Side-chain substitutions in a minibinder against a DUF6310 protein

The target is a DUF6310 domain-containing protein from Archangiaceae.

Target sequence: MEPHDRRPECTPRRVPPKGGHPFHNKCADAIPGNAFRGANALVNGKAFDALQPATRRLWEVKTTAIETYNPFVQQMELAQQVEEGLRERELAAACGYDFAIGVRTEVHKKMLEEAEPRLTVVLMPWCK

Starting binder sequence: LKYLLRKAIRVLGEVIEEARRKGDDNVKNQAKNFLSRLKNAKTDKELRKIMKELLKFLKRVYGGKD

Structure prediction before any mutation:
């Protein structure tokens, strides 16, 4: 780990969850080892849904049932999740953090991974 | 960003054609407005805002939670 993580914007700050649906927030708060339950972790100008300090991993949680959407909606939602995920991955990496997108279903995980192999996508079995 | 824009233009074209066949002028006109806004956007920030609004519009028309 490089000392450049000491920049002020890289120090995680606890901020209120932004506009999250209660189910979304429940799933994020249940991530094992999440130090930011009931809050988001502000890092590098972005409020991430969770932070696991032990592994230095920031999370974005997606609870949308994307695989059930109309094909037009599905295509646009997937493309937007990929674009957003790559930006968040870069912001996290600039501060020395790993980044993961948490999803509810294996189908959603595979859709993201096939669309963009650089993304780390993790199934959340506790998010039911 | 170019990939997301290309997808949006393709989807909007299909939405317009479907709305035309169904006689849904409201959806057709809104979709045409999104196409115009995408073509006139000058910054990546403007494009991302329009894309977010487009997704909300599609969810309203075709279902899906917001």
């Amino acid at each position: 780990m490089e000392p450049h993580d000491r920049r002020p914007e890289c120090t995680p700050r606890r901020v209120p969850p932004k506009g999250g649906h209660p189910f979304h927030n429940k799933c994020a708060d249940a991530i094992p080892g999440n130090a930011f339950r009931g809050a988001n972790a502000l890092v590098n100008g972005k409020a991430f849904d969770a932070l696991q300090p032990a592994t230095r991993r920031l999370w974005e949680v997606k609870t949308t049932a994307i695989e059930t959407y109309n094909p037009f909606v599905q295509q646009m939602e997937l493309a937007q999740q990929v674009e957003e995920g790559l930006r968040e991955r870069e912001l996290a990496a600039a501060c020395g953090y790993d980044f993961a997108i948490g999803v509810r279903t294996e189908v959603h995980k595979k859709m993201l991974e096939e669309a963009e192999p650089r993304l780390t996508v993790v199934l959340m079995p506790w998010c039911k | 960003l170019k990939y997301l824009l290309r997808k949006a233009i393709r989807v909007l074209g299909e939405v317009i054609e479907e709305a035309r066949r169904k006689g849904d002028d409201n959806v057709k006109n809104q979709a045409k407005n999104f196409l115009s806004r995408l073509k006139n956007a000058k910054t990546d920030k403007e494009l991302r805002k329009i894309m977010k609004e487009l997704l909300k519009f599609l969810k309203r028309v075709y279902g899906g939670k917001d």

All structures and changes in binding described here are computed predictions, not experimental observations.

The first variant, K7V in the binder's first helix, is predicted to bind much more tightly than the starting design. The lysine only grazes target M76, whereas the valine rests against target Q75 and A79. A compact nonpolar side chain probably suits the surface around that small alanine better than a long, charged one. This variant becomes the running best.

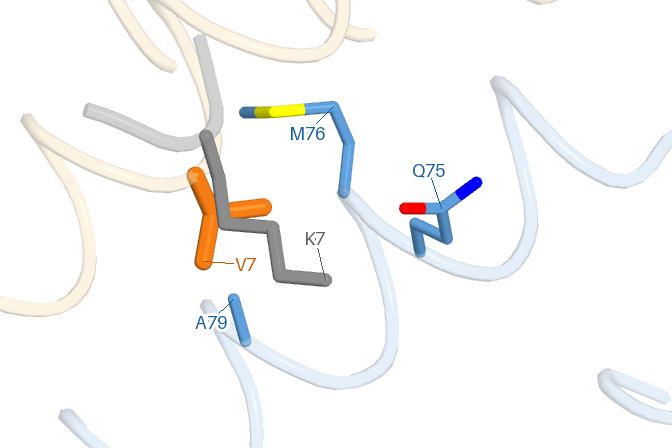
K7V beside target Q75, M76 and A79, with the old side chain gray, the new one orange and target residues blue. The close-ups each come from a single predicted structure, whose polar contacts are dashed; the text counts only contacts that most of the models share.

With I9L, predicted affinity is essentially unchanged. Neither isoleucine nor leucine keeps up a contact with the target from this first-helix position, and the running best retains I9.

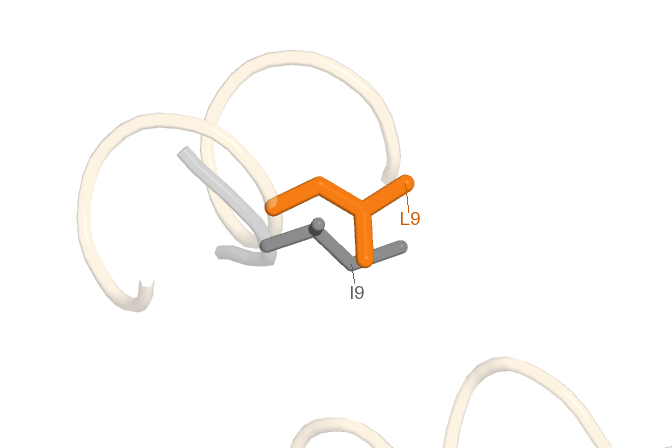
I9L, with no target residue near enough to draw.

R10Y ranks about level with the running best. Arginine and tyrosine each just brush target Q75, which may be why trading a charge for an aromatic ring matters so little. R10 stays.

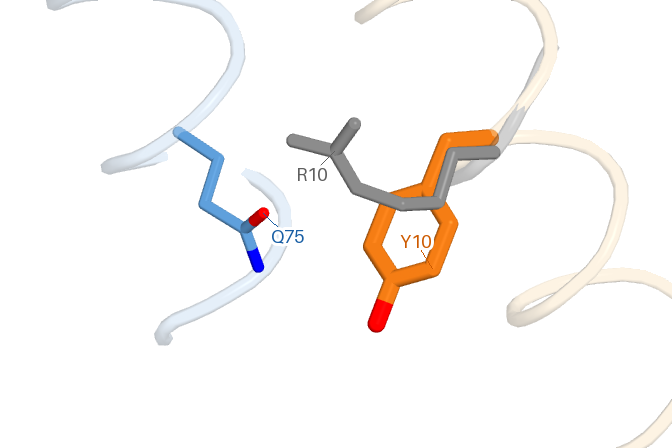
R10Y beside target Q75.

Y62M, in the binder's third helix, ranks far worse. The tyrosine lies against target N70 and F72, and with methionine the binder can no longer be placed reliably on the target. A flexible chain is probably a poor substitute for a flat ring next to the target's phenylalanine. Y62 is kept.

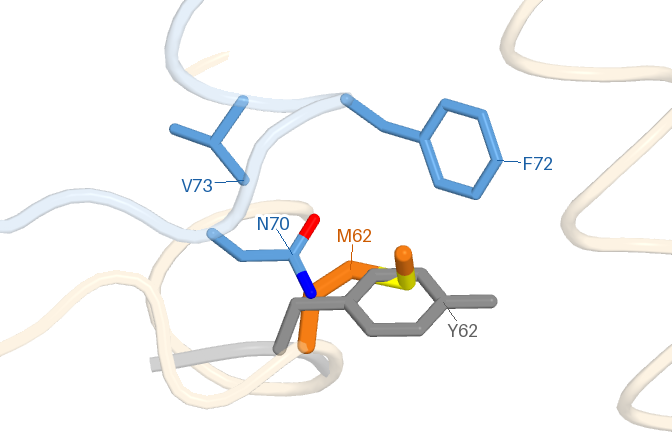
Y62M with target N70, F72 and V73.

For L1F+R48E+K59Y, predicted affinity falls sharply. In the running best, binder R48 and K59 form salt bridges from the third helix to target E83 and E77, respectively. E48 has no lasting contact, while Y59 still meets target V73 and now lies against E77, hydrogen-bonding to it. The backbone of binder F1 gains a hydrogen bond to target E83, and binder K65 reaches target Y69. The lost charge pairs may outweigh these gains, although the substitutions cannot be judged separately. None is kept.

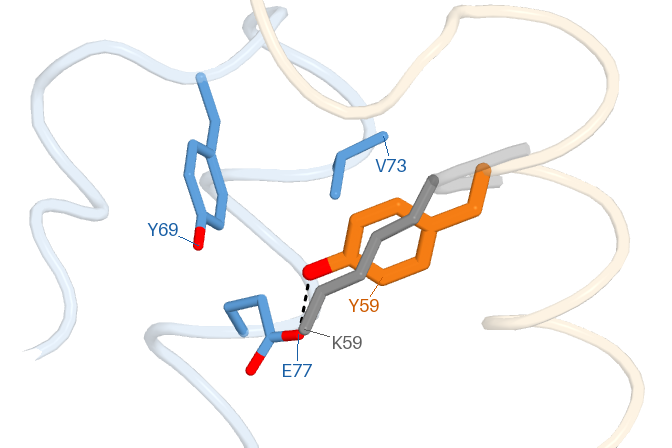
K59Y with target Y69, V73 and E77.

The L58V variant is predicted to bind more weakly. From the third helix, leucine sits against target M76, while the shorter valine meets target F72 and V73 instead. Leucine's reach and shape seem to fit this nonpolar patch better, and valine is also less favorable in a helix. L58 remains.

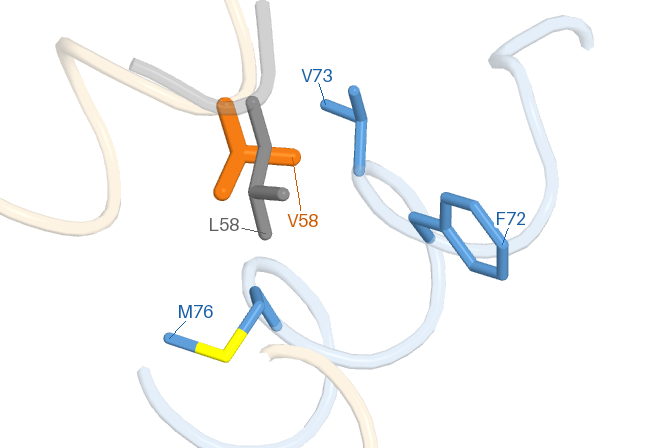
L58V with target F72, V73 and M76.

E14D leaves predicted affinity about where it is. Both acidic side chains lean on target F72 from the first helix, so the contact survives the shortening. The running best keeps E14.

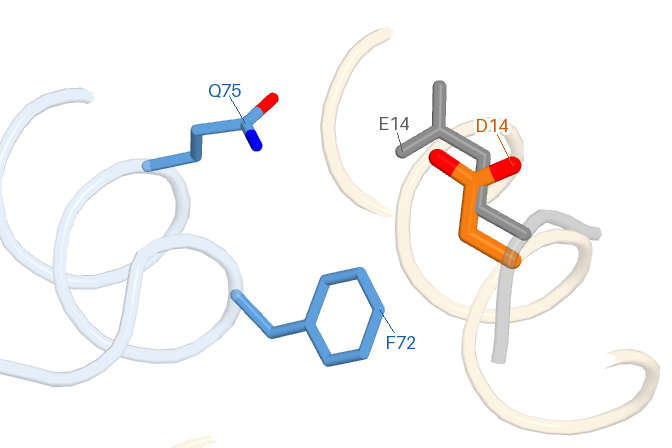
E14D near target F72 and Q75.

With L4W, predicted affinity rises. Leucine at this first-helix position touches target A79 and E83, and tryptophan holds on to both while adding Q80. Its broad ring plausibly covers more of the target helix. W4 joins the running best.

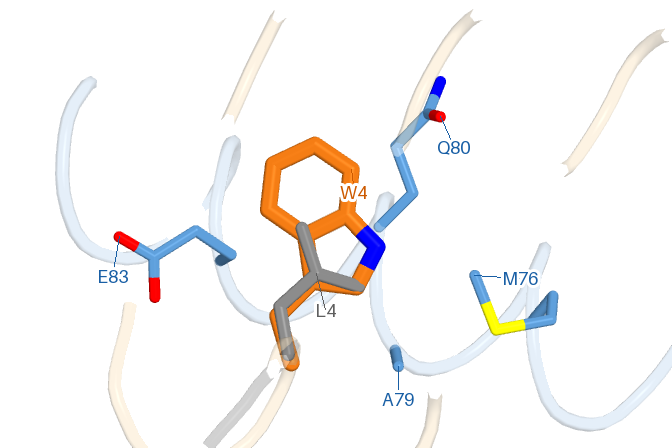
L4W with target M76, A79, Q80 and E83.

L55F, in the third helix, is predicted to bind much more weakly. Leucine nestles against target M76 and E77, and phenylalanine touches these and V73 as well, so the contacts alone do not explain the loss. The rigid ring may be too bulky for the space. L55 is retained.

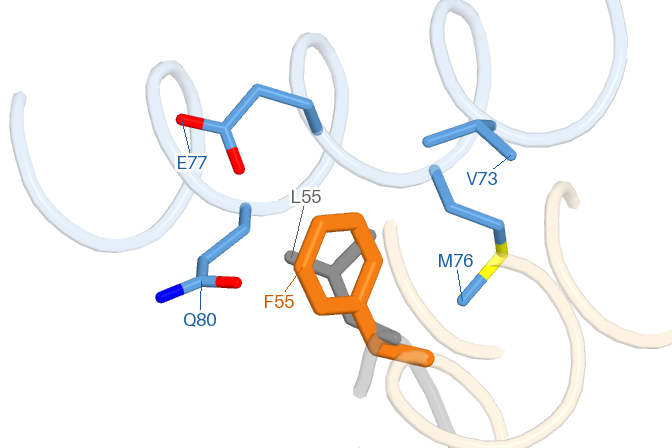
L55F with target V73, M76, E77 and Q80.

Y3T ranks about the same as the running best. Tyrosine, early in the first helix, rests on target A79 and V82, while threonine makes no persistent contact. Those interactions apparently contribute little, and the substitution is not carried forward.

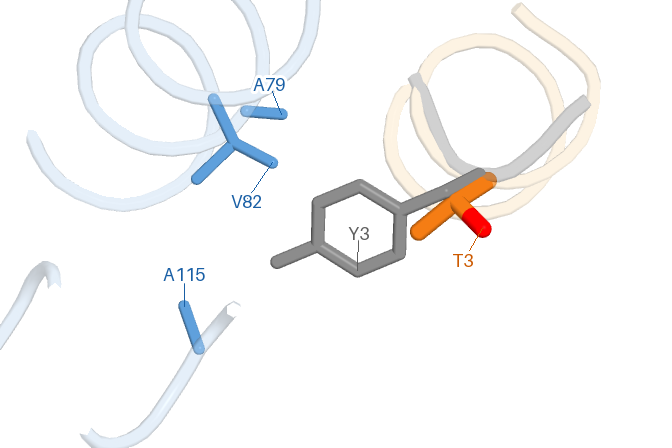
Y3T with target A79, V82 and A115.

The third-helix combination R48Y+K52H+L55H has lower predicted affinity. Y48 gives up the salt bridge to target E83 and only skims target R87. Binder position 52 stays marginal, with lysine brushing target Q80 and E84 and histidine just Q80. H55 keeps leucine's contacts with target M76 and E77 and adds hydrogen bonds to E77 and Q80, but binder K59 loses its salt bridge to E77. New hydrogen bonds again seem not to repay lost charge pairs, though no single substitution can be blamed. The running best stands.

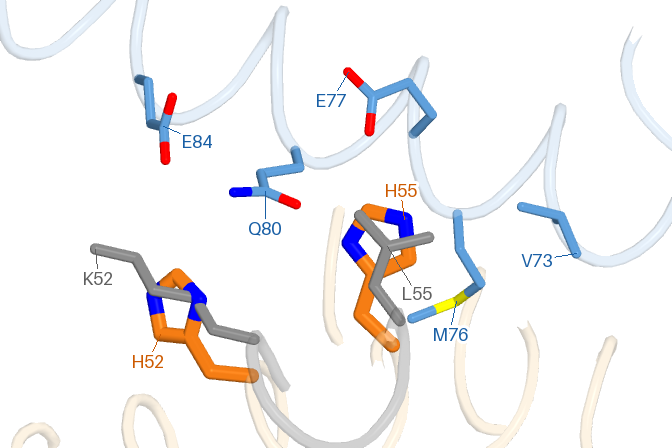
L55H and K52H with target V73, M76, E77, Q80 and E84.

L54A, also in the third helix, is predicted to bind more tightly. Leucine presses on target M76, whereas alanine hardly reaches it, and binder V7 now meets that methionine. Removing bulk may let the neighboring side chains settle more comfortably around M76. This variant is the new running best.

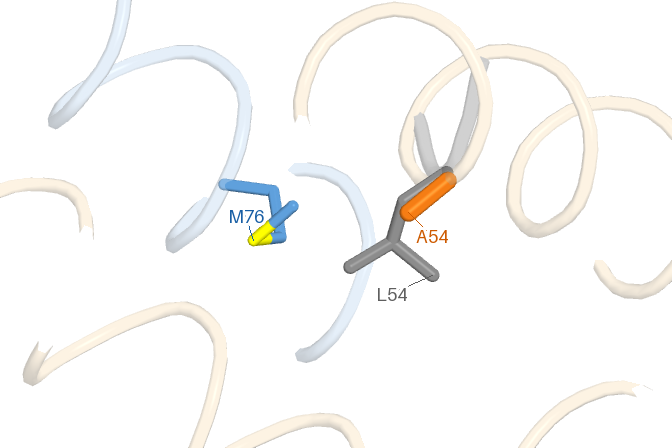
L54A beside target M76.

W4Y+V7W+L55R ranks far worse. In the running best, W4 covers target A79, Q80 and E83, V7 meets target Q75, M76 and A79, and L55 lies on target M76 and E77. The variant yields no trustworthy bound arrangement, so its contacts are unknown. Crowding at position 7 or a charge at position 55 could be responsible, but neither is tested alone. All three substitutions are dropped.

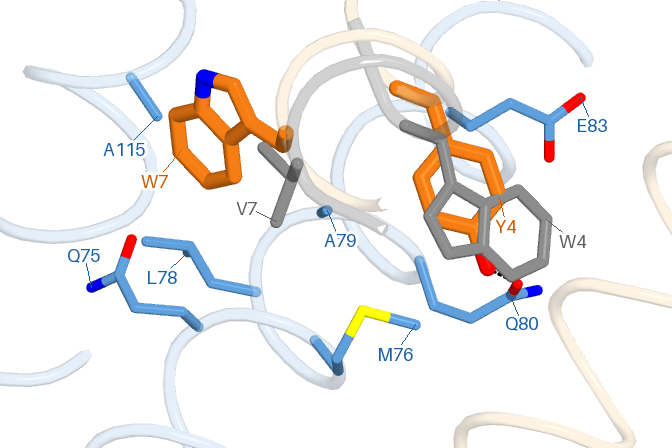
W4Y and V7W with target Q75, M76, L78, A79, Q80, E83 and A115.

With M51R+L58V+K59E, predicted affinity is far lower. Binder M51 scarcely touches target M76, while R51 meets target Q80 and forms a salt bridge with E83. V58 contacts target F72 and V73 in addition to M76. E59 still touches target V73 but puts a negative charge beside E77, where lysine makes a salt bridge. Elsewhere, binder L1 loses a backbone hydrogen bond to target E83, and binder W4 and V7 part from target Q80 and M76, respectively. Charge repulsion is a likely contributor, as is L58V, which ranks worse alone. The variant is set aside.

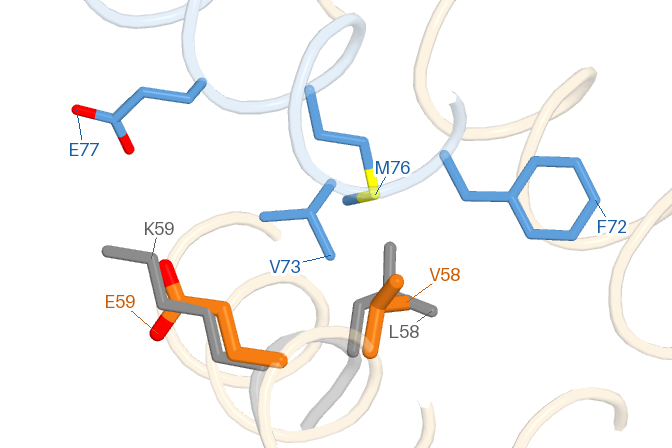
L58V and K59E with target F72, V73, M76 and E77.

Y3F+A8V+K65D ranks better. In the first helix, F3 keeps the contact with target A79 but not V82, and V8 sits on target M76 as alanine does. In the binder's terminal loop, D65 makes a backbone hydrogen bond to target Y69, where lysine has no stable partner. Binder L58 gains target F72 and binder Y62 gains target V73, while binder V7 loses M76. Fuller nonpolar packing or an anchored loop could explain the gain, but the credit cannot be divided. All three enter the running best.

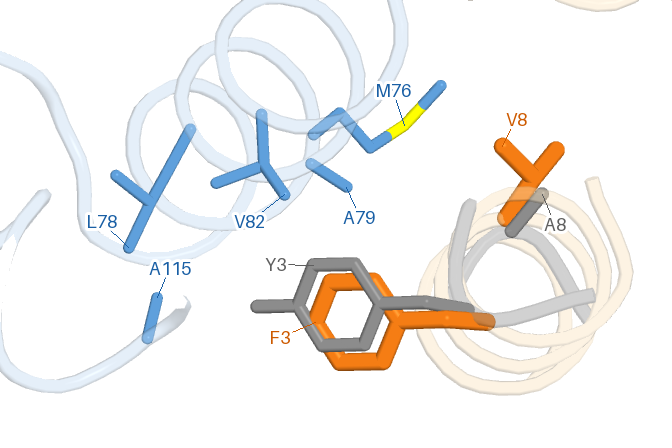
Y3F and A8V with target M76, L78, A79, V82 and A115.

For L58I+D65W+D66T, predicted affinity falls steeply. Beforehand, binder L58 lies on target F72 and M76, D65 has its backbone bond to target Y69, and D66 lightly touches target H21 and T64. Afterward, the binder's placement is too uncertain to read contacts from. Isoleucine branches near the backbone as valine does and may share its drawback at position 58, but the loop substitutions could also be at fault. None is adopted.

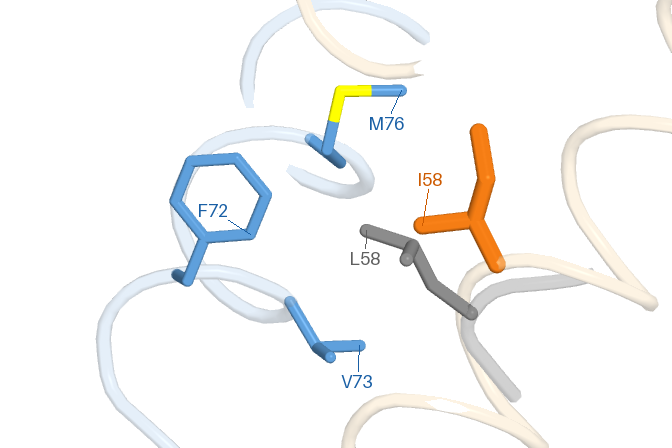
L58I with target F72, V73 and M76.

The best design overall carries Y3F+L4W+K7V+A8V+L54A+K65D. It is predicted to bind far more tightly than the start, and its interface is modelled with confidence.

Final binder sequence: LKFWLRVVIRVLGEVIEEARRKGDDNVKNQAKNFLSRLKNAKTDKELRKIMKEALKFLKRVYGGDD

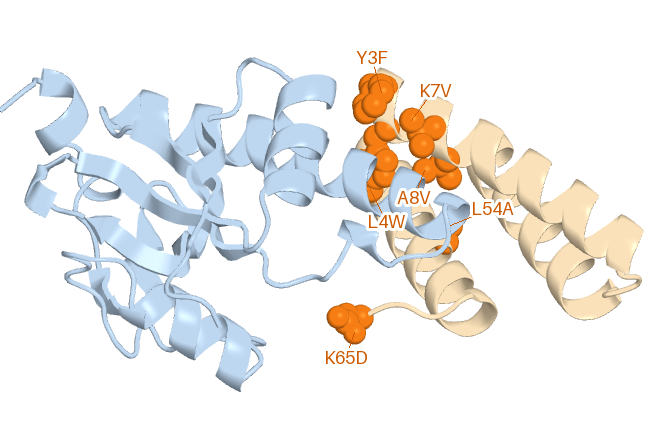
The final complex, with the target pale blue, the binder pale orange and side chains that differ from the start as orange spheres.

The predictions favor a binder whose first and third helices cover the target's nonpolar stretch of F72, V73, M76 and A79. On the first helix, this means a broad tryptophan at position 4 and a compact valine at 7, with V8, V11 and V15 continuing the nonpolar face. On the third, it means leucines at 55 and 58, a small alanine at 54, and a tyrosine ring at 62 against target N70, F72 and V73. Positive side chains at binder positions 48 and 59 appear to be preferred opposite target E83 and E77, while positions 3, 9, 10 and 14 tolerate the single substitutions tried.

The predictions argue against lysine at binder position 7, phenylalanine at 55, valine at 58 and methionine at 62. Less directly, the combined variants warn against giving up the salt bridges or placing an acid beside target E77, even when new contacts appear elsewhere.